Q: The target is a type II toxin-antitoxin system RelE/ParE family toxin from an unclassified Aureispira: MAKVTVKYSTRALNDLEEIEEYYNQYPSSKQMGQIFQQVEGLKVQPLRGRPIPELKDDKNIRHVNAGNYRVIYHVIAEYLLMILRVFHVRRQLNPNDDLDFNN

The starting design is a 91-residue minibinder: SEAFRRLQRFAILARKRKLEGGVEMEKIRIRVARKNEDFVRFLADIMGQDLEILDDDEDEGDENAEIEVSIKVPKDEVEAFKKLVEKLNRE

Computed backbone of the complex, before any changes:
Amino acid sequence: MAKVTVKYSTRALNDLEEIEEYYNQYPSSKQMGQIFQQVEGLKVQPLRGRPIPELKDDKNIRHVNAGNYRVIYHVIAEYLLMILRVFHVRRQLNPNDDLDFNN
Amino acid sequence: SEAFRRLQRFAILARKRKLEGGVEMEKIRIRVARKNEDFVRFLADIMGQDLEILDDDEDEGDENAEIEVSIKVPKDEVEAFKKLVEKLNRE
């Protein structure tokens, strides 16, 4: 069985750092764990997320919710996912400014 | 858990140091409780590497719940990383 590879964009890493720094102040928060669990679920079902409404024409740019955040990811190939961003659910996503598929 | 959070921070910062260059990575062998294998693989994904399982005992009757894995971490943080994984295993 082919293994699903998950990669993180530089922007997604910066997003995760900001989120970790915020929730480090709240030891009882489960937010970081929810992100972990949702990303692990994508390895089982890469298409379980929904196409992001901001890019209705591209079924390969998808999201899942992880608590207060949207994990936005790119299905690059059947067994390759790129985590593009981890956005707060209240933040408005502008695809032209906020998504960078090159890193 | 505190170990869980520190390890997530560790992985994020280690990846950023590697991308910026100038950090020497060391391949180490660590023991991971089986319940934490998926989490340690998640850390490896963040750090941009594949987790290598060295002692993948698929024997369901084995009372030892730990597996041995190989992972690269910043050389100057090896002992800190090992300590956090040991703490995670106890939680």
């Amino acid at each position: 069985m082919a293994k699903v590879t998950v990669k993180y964009s530089t922007r997604a890493l910066n997003d995760l750092e900001e989120i970790e720094e915020y929730y480090n102040q709240y030891p009882s928060s489960k937010q970081m764990g929810q992100i972990f669990q949702q990303v692990e679920g994508l390895k089982v079902q890469p298409l379980r997320g929904r196409p992001i409404p901001e890019l209705k024409d591209d079924k390969n740019i998808r999201h899942v919710n992880a608590g207060n955040y949207r994990v936005i990811y790119h299905v690059i190939a059947e067994y390759l996912l790129m985590i593009l961003r981890v956005f707060h659910v209240r933040r408005q996503l502008n695809p032209n400014d906020d998504l960078d598929f090159n890193n | 858990s505190e170990a869980f959070r520190r390890l997530q921070r560790f992985a994020i910062l280690a990846r950023k140091r590697k991308l910026e260059g100038g950090v020497e990575m060391e391949k180490i062998r660590i023991r991971v409780a089986r319940k934490n294998e998926d989490f340690v693989r998640f850390l490896a994904d963040i750090m941009g590497q594949d987790l290598e399982i060295l002692d993948d005992d698929e024997d369901e009757g084995d009372e030892n719940a730990e597996i041995e894995v190989s992972i690269k971490v910043p050389k100057d943080e090896v002992e800190a990383f090992k300590k956090l994984v040991e703490k995670l295993n106890r939680e």

Where do they meet?

A: The binder's first two helices lie against a mostly helical site. There the target offers nonpolar surface at Tyr8, Leu13, Leu16, Pro27, Met32 and Phe36, alongside the charges of Glu17, Glu20, Glu40 and Lys43. All structures and outcomes here are computed predictions, not measurements.

Q: What happens when the binder changes lysine 16 to histidine and leucine 19 to glutamine?

A: This is expected to hurt badly. In the first helix, Lys16 forms a salt bridge with target Glu17 and a hydrogen bond with Asn14, while binder Leu19 only grazes the target. Shorter, mostly neutral histidine may be a poor partner for the acid, but the variant cannot be placed reliably.

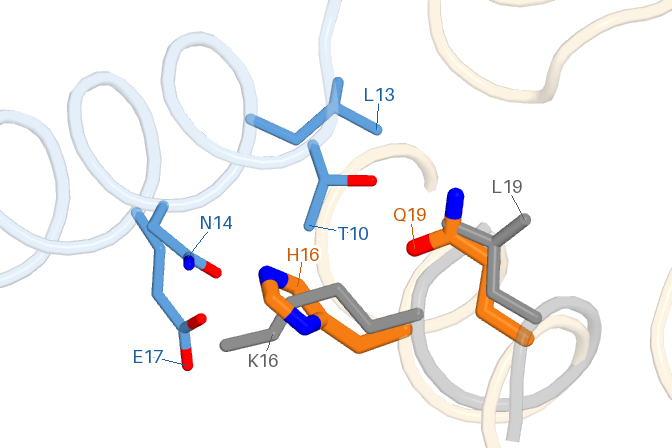
Lysine 16 to histidine and leucine 19 to glutamine, with old side chains gray, new ones orange, and target Thr10, Leu13, Asn14 and Glu17 blue. Only one of the repeated predictions is pictured each time, with dashes for its possible hydrogen bonds; some don't hold up in repeat predictions, and the text doesn't count them.

Q: And arginine 5 to glycine with isoleucine 46 to threonine?

A: The pair is expected to hurt greatly. Arg5 originally rests against target Pro27 and hydrogen-bonds to its backbone, while Ile46, in the binder's second helix, meets target Tyr8. No dependable arrangement emerges afterward. Glycine may loosen the helix, and threonine offers less nonpolar surface.

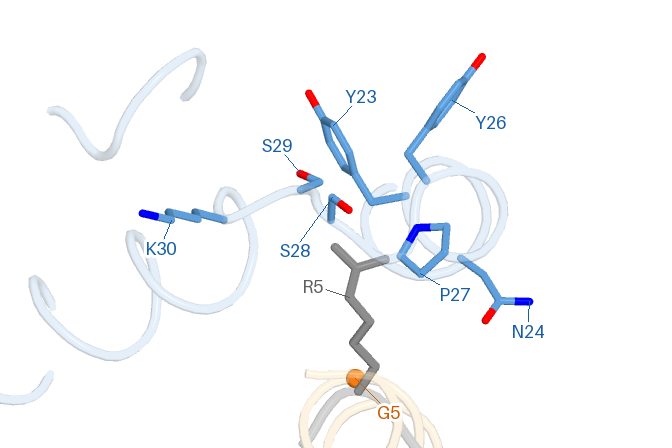
Arginine 5 to glycine, near target Tyr23, Asn24 and Pro27.

Q: What about phenylalanine 4 to valine and arginine 9 to serine?

A: They are expected to hurt severely. Phe4 covers target Met32, Gly33 and Phe36, whereas valine makes no lasting contact. Ser9 hydrogen-bonds to target Glu20 but gives up arginine's salt bridge, and binder Gln8 loses target Met32. Both replacements may simply be too short.

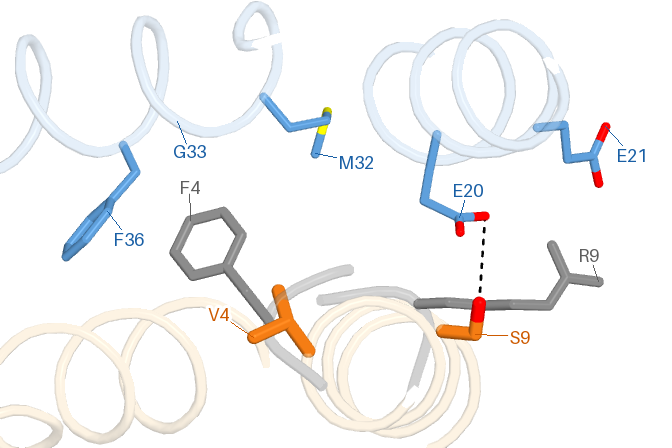
Phenylalanine 4 to valine and arginine 9 to serine, with target Glu20, Met32 and Phe36.

Q: How do phenylalanine 39 to histidine and isoleucine 46 to methionine fare?

A: Little change is expected. His39 still meets target Phe36, and Met46 still meets target Tyr8, suggesting that these similarly sized side chains can serve. Binder Arg5 trades target Pro27 for Glu20, Asn24 and Met32. The starting sequence remains the working design.

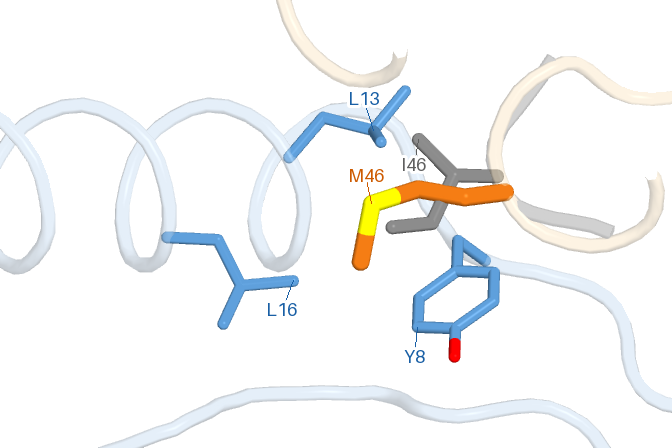
Isoleucine 46 to methionine, beside target Tyr8, Leu13 and Leu16.

Q: What comes of leucine 13 to arginine and arginine 41 to serine?

A: This round is expected to help, and both substitutions enter the working design. Arg41 sits near the like charge of target Lys3, whereas serine hydrogen-bonds to target Lys43. Binder Arg13 loses leucine's contact with target Glu17. Relief of repulsion is a plausible explanation, though neither substitution is tested alone.

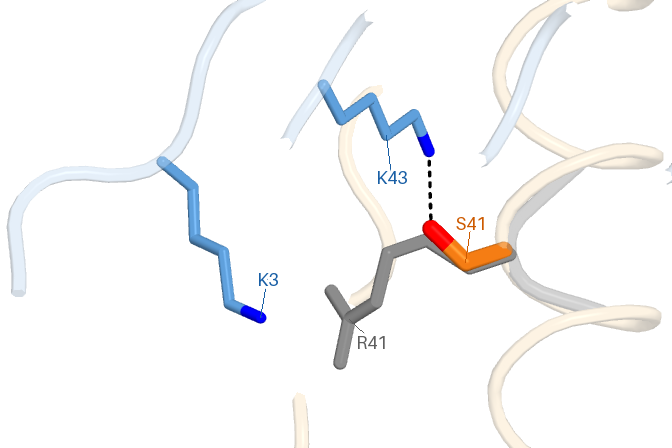
Arginine 41 to serine, with target Lys3 and Lys43.

Q: From there, isoleucine 12 to lysine and aspartate 45 to glutamine?

A: These are expected to hurt a great deal. Ile12 nestles against target Leu16, Glu17 and Glu20, and binder Asp45 pairs with target Lys43. The variant has no trustworthy placement, but putting charge beside a leucine and removing a salt bridge could both be costly.

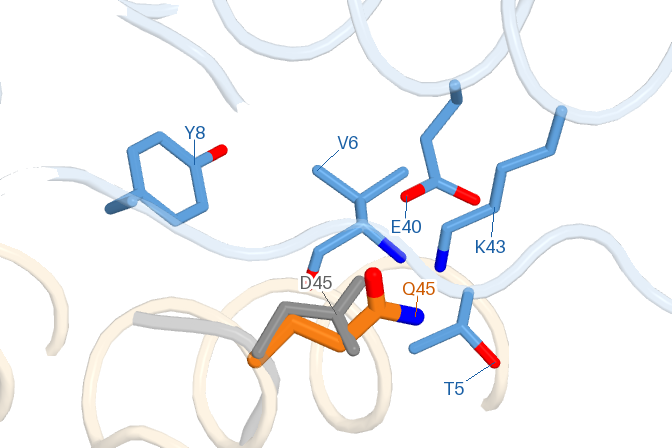
Aspartate 45 to glutamine, overlaid on the earlier design's pose, with target Tyr8, Glu40 and Lys43.

Q: What of arginine 15 to lysine and phenylalanine 42 to lysine?

A: Together they are expected to hurt sharply. Arg15 leans on target Leu13, and Phe42 on target Phe36. Where the variant sits is uncertain, although a charged lysine seems ill suited to replace one ring against another.

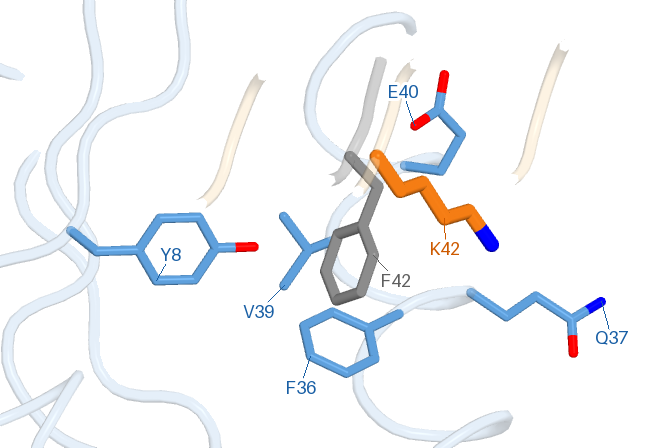
Phenylalanine 42 to lysine, near target Phe36, Val39 and Glu40.

Q: And phenylalanine 39 to tyrosine with isoleucine 46 to valine?

A: Conservative as they look, they are expected to hurt badly. Tyr39 keeps the contact with target Phe36, and Val46 keeps the one with target Tyr8. The contacts do not explain why adding a hydroxyl and removing a carbon should cost so much.

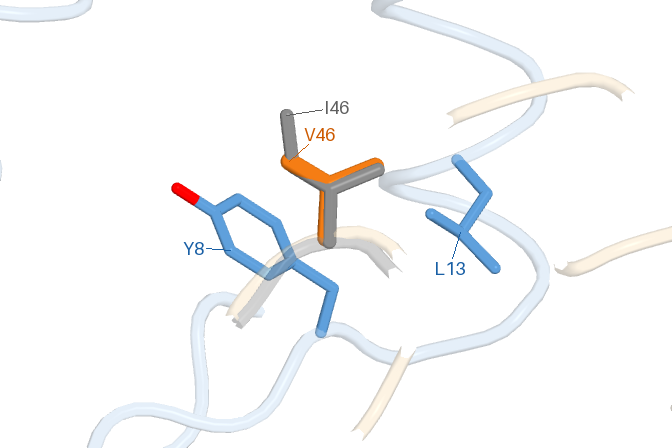
Isoleucine 46 to valine, beside target Tyr8 and Leu13.

Q: How about arginine 5 to glutamine and arginine 13 to leucine?

A: That is expected to hurt. Gln5 only skims the region around target Pro27, losing arginine's backbone hydrogen bond, and the binder's restored Leu13 just brushes target Glu17. The lost bond may matter, but so may the reversion.

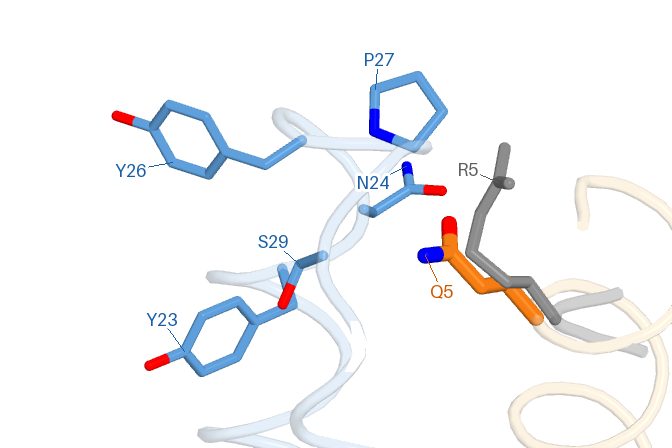
Arginine 5 to glutamine, with target Asn24, Tyr26 and Pro27.

Q: What do glutamine 8 to leucine and lysine 72 to proline do?

A: They are expected to help, so the working design takes both. Leu8 keeps target Met32 and adds Glu20. Binder Phe42 now also reaches target Val39 and Glu40, and binder Asp38 meets target Phe36. Leucine plausibly suits the greasy methionine better. Position 72, in a strand, has no stable target contact either way, though proline could contribute indirectly.

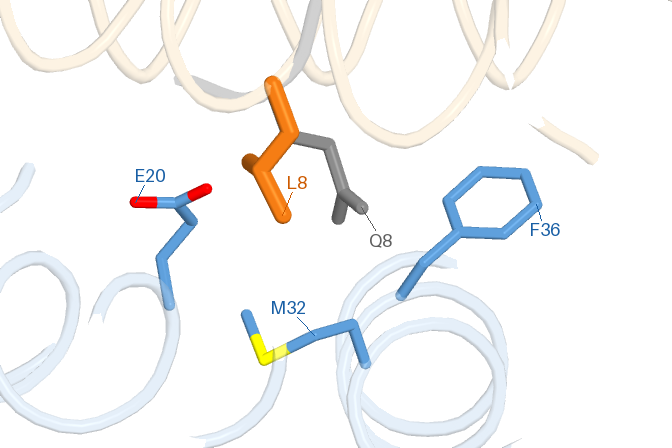
Glutamine 8 to leucine, among target Glu20, Met32 and Phe36.

Q: And arginine 15 to glycine with aspartate 57 to glycine?

A: The effect is expected to be neutral, and neither is kept. Gly15 nearly loses target Leu13, but binder Lys16 and Leu19 pick up that residue, perhaps compensating. Position 57, in a binder loop, has no persistent target contact before or after.

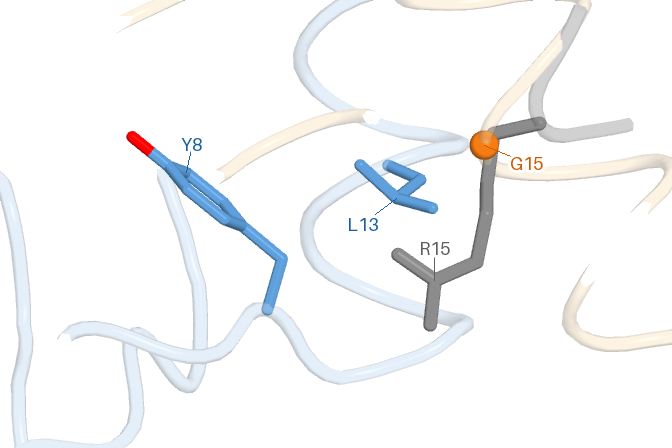
Arginine 15 to glycine, near target Tyr8 and Leu13.

Q: What about leucine 8 to glutamate and phenylalanine 39 to leucine?

A: This combination is expected to hurt heavily. Glu8 keeps target Met32 but loses Glu20, possibly through repulsion between the acids. Leu39 still touches target Phe36, now without a ring, while binder Phe4 loses target Met32 and Gly33.

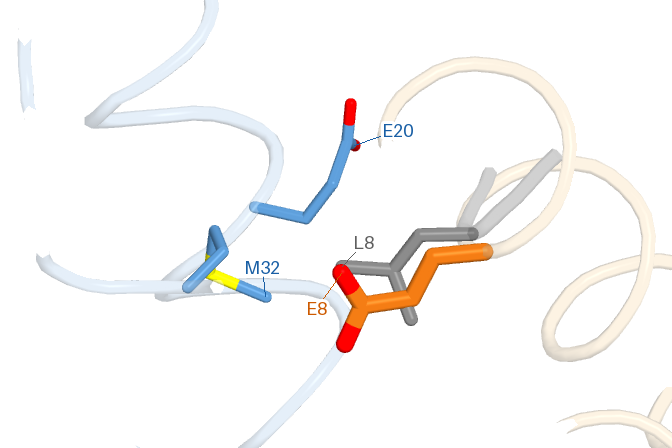
Leucine 8 to glutamate, with target Glu20 and Met32.

Q: How do phenylalanine 4 to tyrosine and lysine 16 to glutamine turn out?

A: They are expected to hurt greatly. Tyr4 exchanges a snug fit against target Met32, Gly33 and Phe36 for a hydrogen bond to that glycine's backbone. Gln16 hydrogen-bonds to target Asn14 and Glu17 but cannot form the salt bridge. The new hydrogen bonds apparently fail to repay those losses.

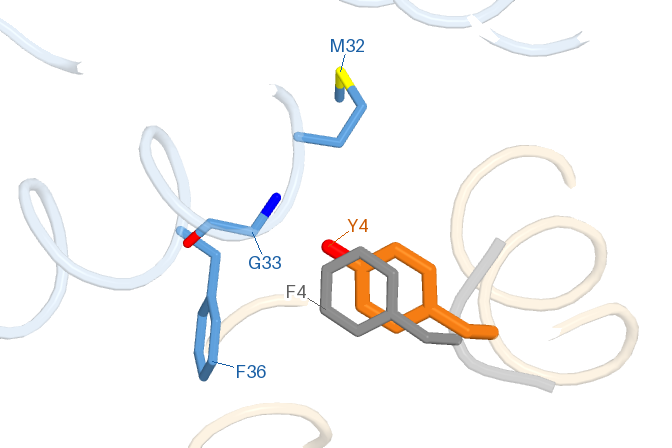
Phenylalanine 4 to tyrosine, beside target Met32, Gly33 and Phe36.

Q: And phenylalanine 42 to methionine with aspartate 45 to asparagine?

A: The round is expected to hurt severely. Phe42 spans target Phe36, Val39 and Glu40, while methionine retains only Phe36. Asn45 touches target Tyr8 and reduces the salt bridge with Lys43 to a hydrogen bond. Both narrower coverage and lost charge pairing could contribute.

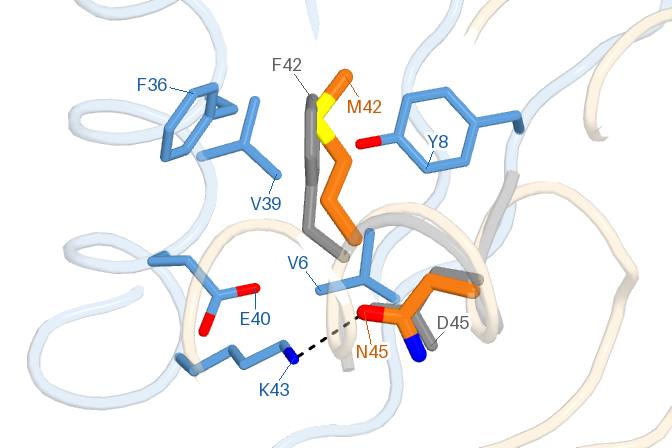
Phenylalanine 42 to methionine and aspartate 45 to asparagine, with target Tyr8, Phe36, Val39 and Lys43.

Q: What follows from aspartate 38 to phenylalanine and isoleucine 46 to alanine?

A: These are expected to hurt. Phe38 keeps target Phe36 and lies against Gln37 and Glu40 without aspartate's like charge, but Ala46 scarcely reaches target Tyr8. The binder shifts, its Arg5 slipping off target Pro27 and its Leu8 off target Met32, which may outweigh the gains.

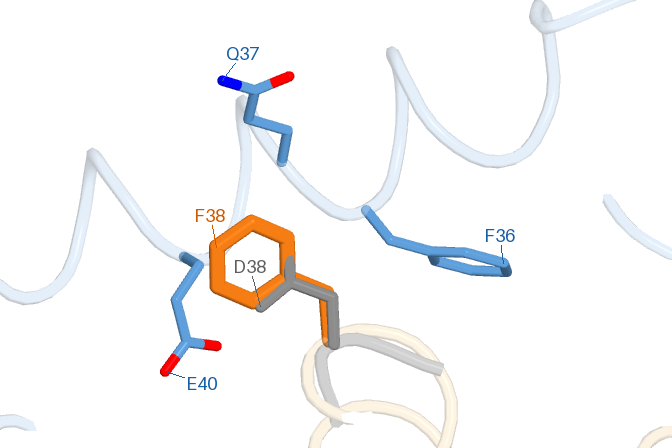
Aspartate 38 to phenylalanine, with the old binder overlaid on the new pose, near target Phe36, Gln37 and Glu40.

Q: What about phenylalanine 4 to glutamine and phenylalanine 42 to lysine?

A: They are expected to hurt badly. Gln4 holds no lasting contact, Lys42 keeps target Phe36 and Glu40 but loses Val39, and binder Asp38 and Phe39 leave target Phe36. Polar chains probably cover this greasy patch poorly.

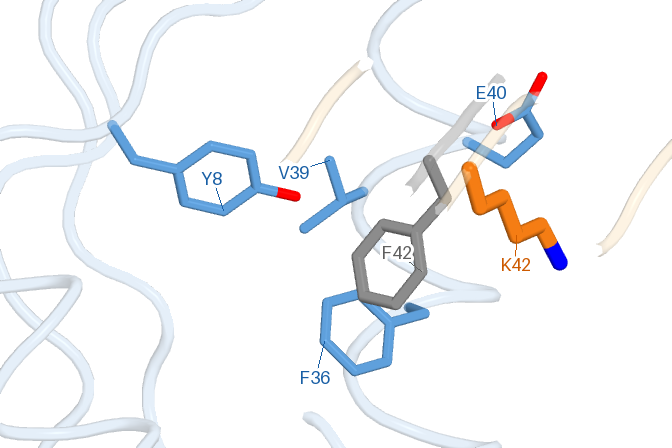
Phenylalanine 42 to lysine, with target Phe36, Val39 and Glu40.

Q: How about arginine 15 to tyrosine and aspartate 38 to glutamate?

A: The pair is expected to hurt. Tyr15 retains target Leu13, and Glu38 retains target Phe36 while no longer crowding the charge of Glu40. Binder Phe42 loses target Glu40, but binder Ile46 gains target Leu13, so the contacts offer no clear cause.

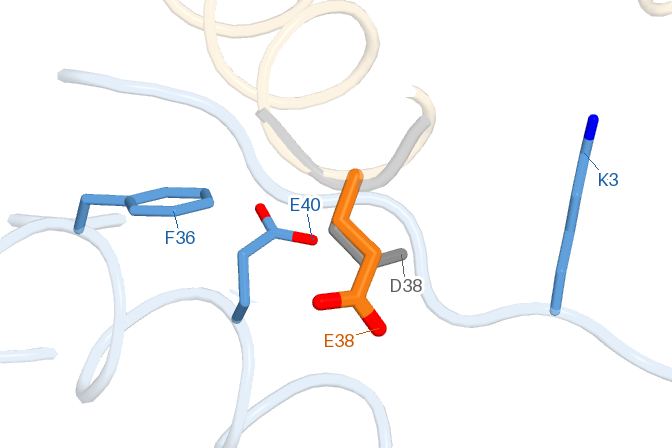
Aspartate 38 to glutamate, near target Lys3, Phe36 and Glu40.

Q: And isoleucine 12 to valine with arginine 15 to lysine?

A: This is expected to hurt sharply. Val12 keeps target Glu17 but falls short of Leu16, possibly leaving a gap. Lys15 still meets target Leu13, while binder Lys16 loses its packing against target Glu17. Either substitution could be responsible.

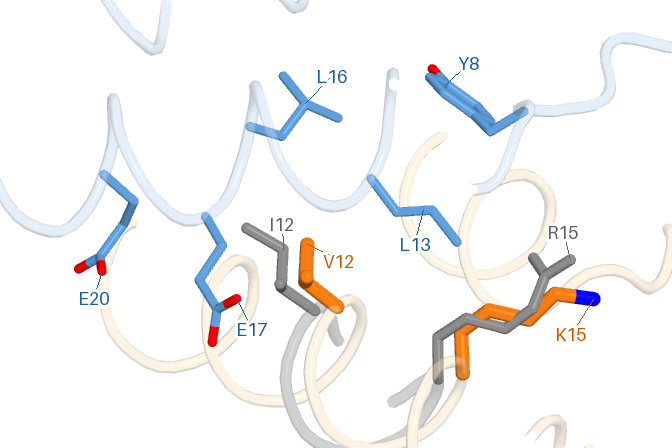
Isoleucine 12 to valine and arginine 15 to lysine, with target Leu13, Leu16 and Glu17.

Q: What do leucine 19 to valine and aspartate 45 to phenylalanine do?

A: Together they are expected to hurt greatly. Val19 loses a faint touch on target Leu13, and Phe45 trades the salt bridge with target Lys43 for contact with Lys7 and Tyr8. The binder shifts, its Phe4 leaving target Met32 and its Ile12 leaving target Leu16. A new salt bridge from binder Arg15 to target Glu17 apparently cannot compensate.

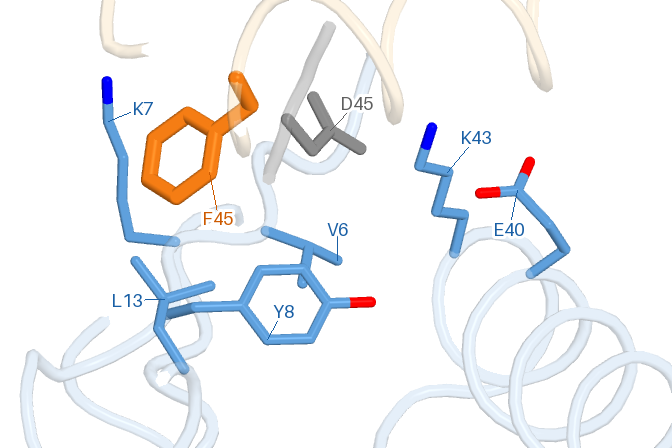
Aspartate 45 to phenylalanine, near target Lys7, Tyr8 and Lys43.

Q: Which design comes out best overall?

A: The working design, carrying Leu8, Arg13, Ser41 and Pro72, is predicted to be far better than the start, with a confidently modelled interface. Its sequence is: SEAFRRLLRFAIRARKRKLEGGVEMEKIRIRVARKNEDFVSFLADIMGQDLEILDDDEDEGDENAEIEVSIPVPKDEVEAFKKLVEKLNRE

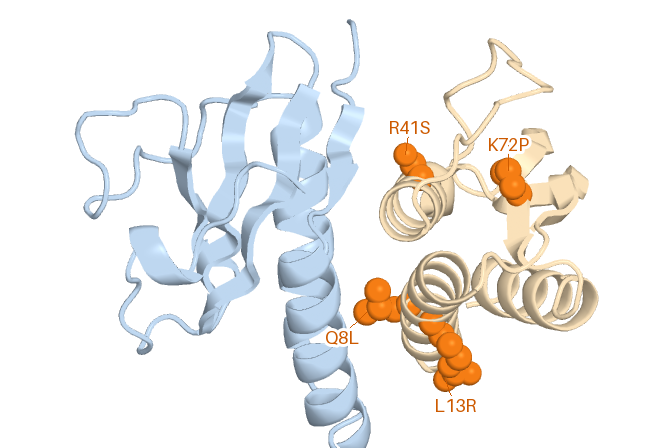
The final complex, with the target pale blue, the binder pale orange, and side chains that differ from the start as orange spheres.

Q: What does this target want from a binder?

A: The predictions favor a nonpolar center: binder Phe4, Phe39 and Phe42 around target Phe36, binder Leu8 on target Met32, binder Ile12 on target Leu16, and binder Ile46 on target Tyr8. Around it they favor opposite charges, with binder Arg9, Lys16 and Asp45 paired to target Glu20, Glu17 and Lys43, respectively. Binder Arg5 reaches target Pro27, and the binder's small, neutral Ser41 hydrogen-bonds to target Lys43.

They disfavor shrinking the central side chains, putting charges among them, or trading salt bridges for neutral hydrogen bonds. There is some latitude, since histidine at binder position 39 with methionine at 46 is tolerated, as are glycines at 15 and 57. Because the substitutions come in pairs, each single-position preference remains an inference.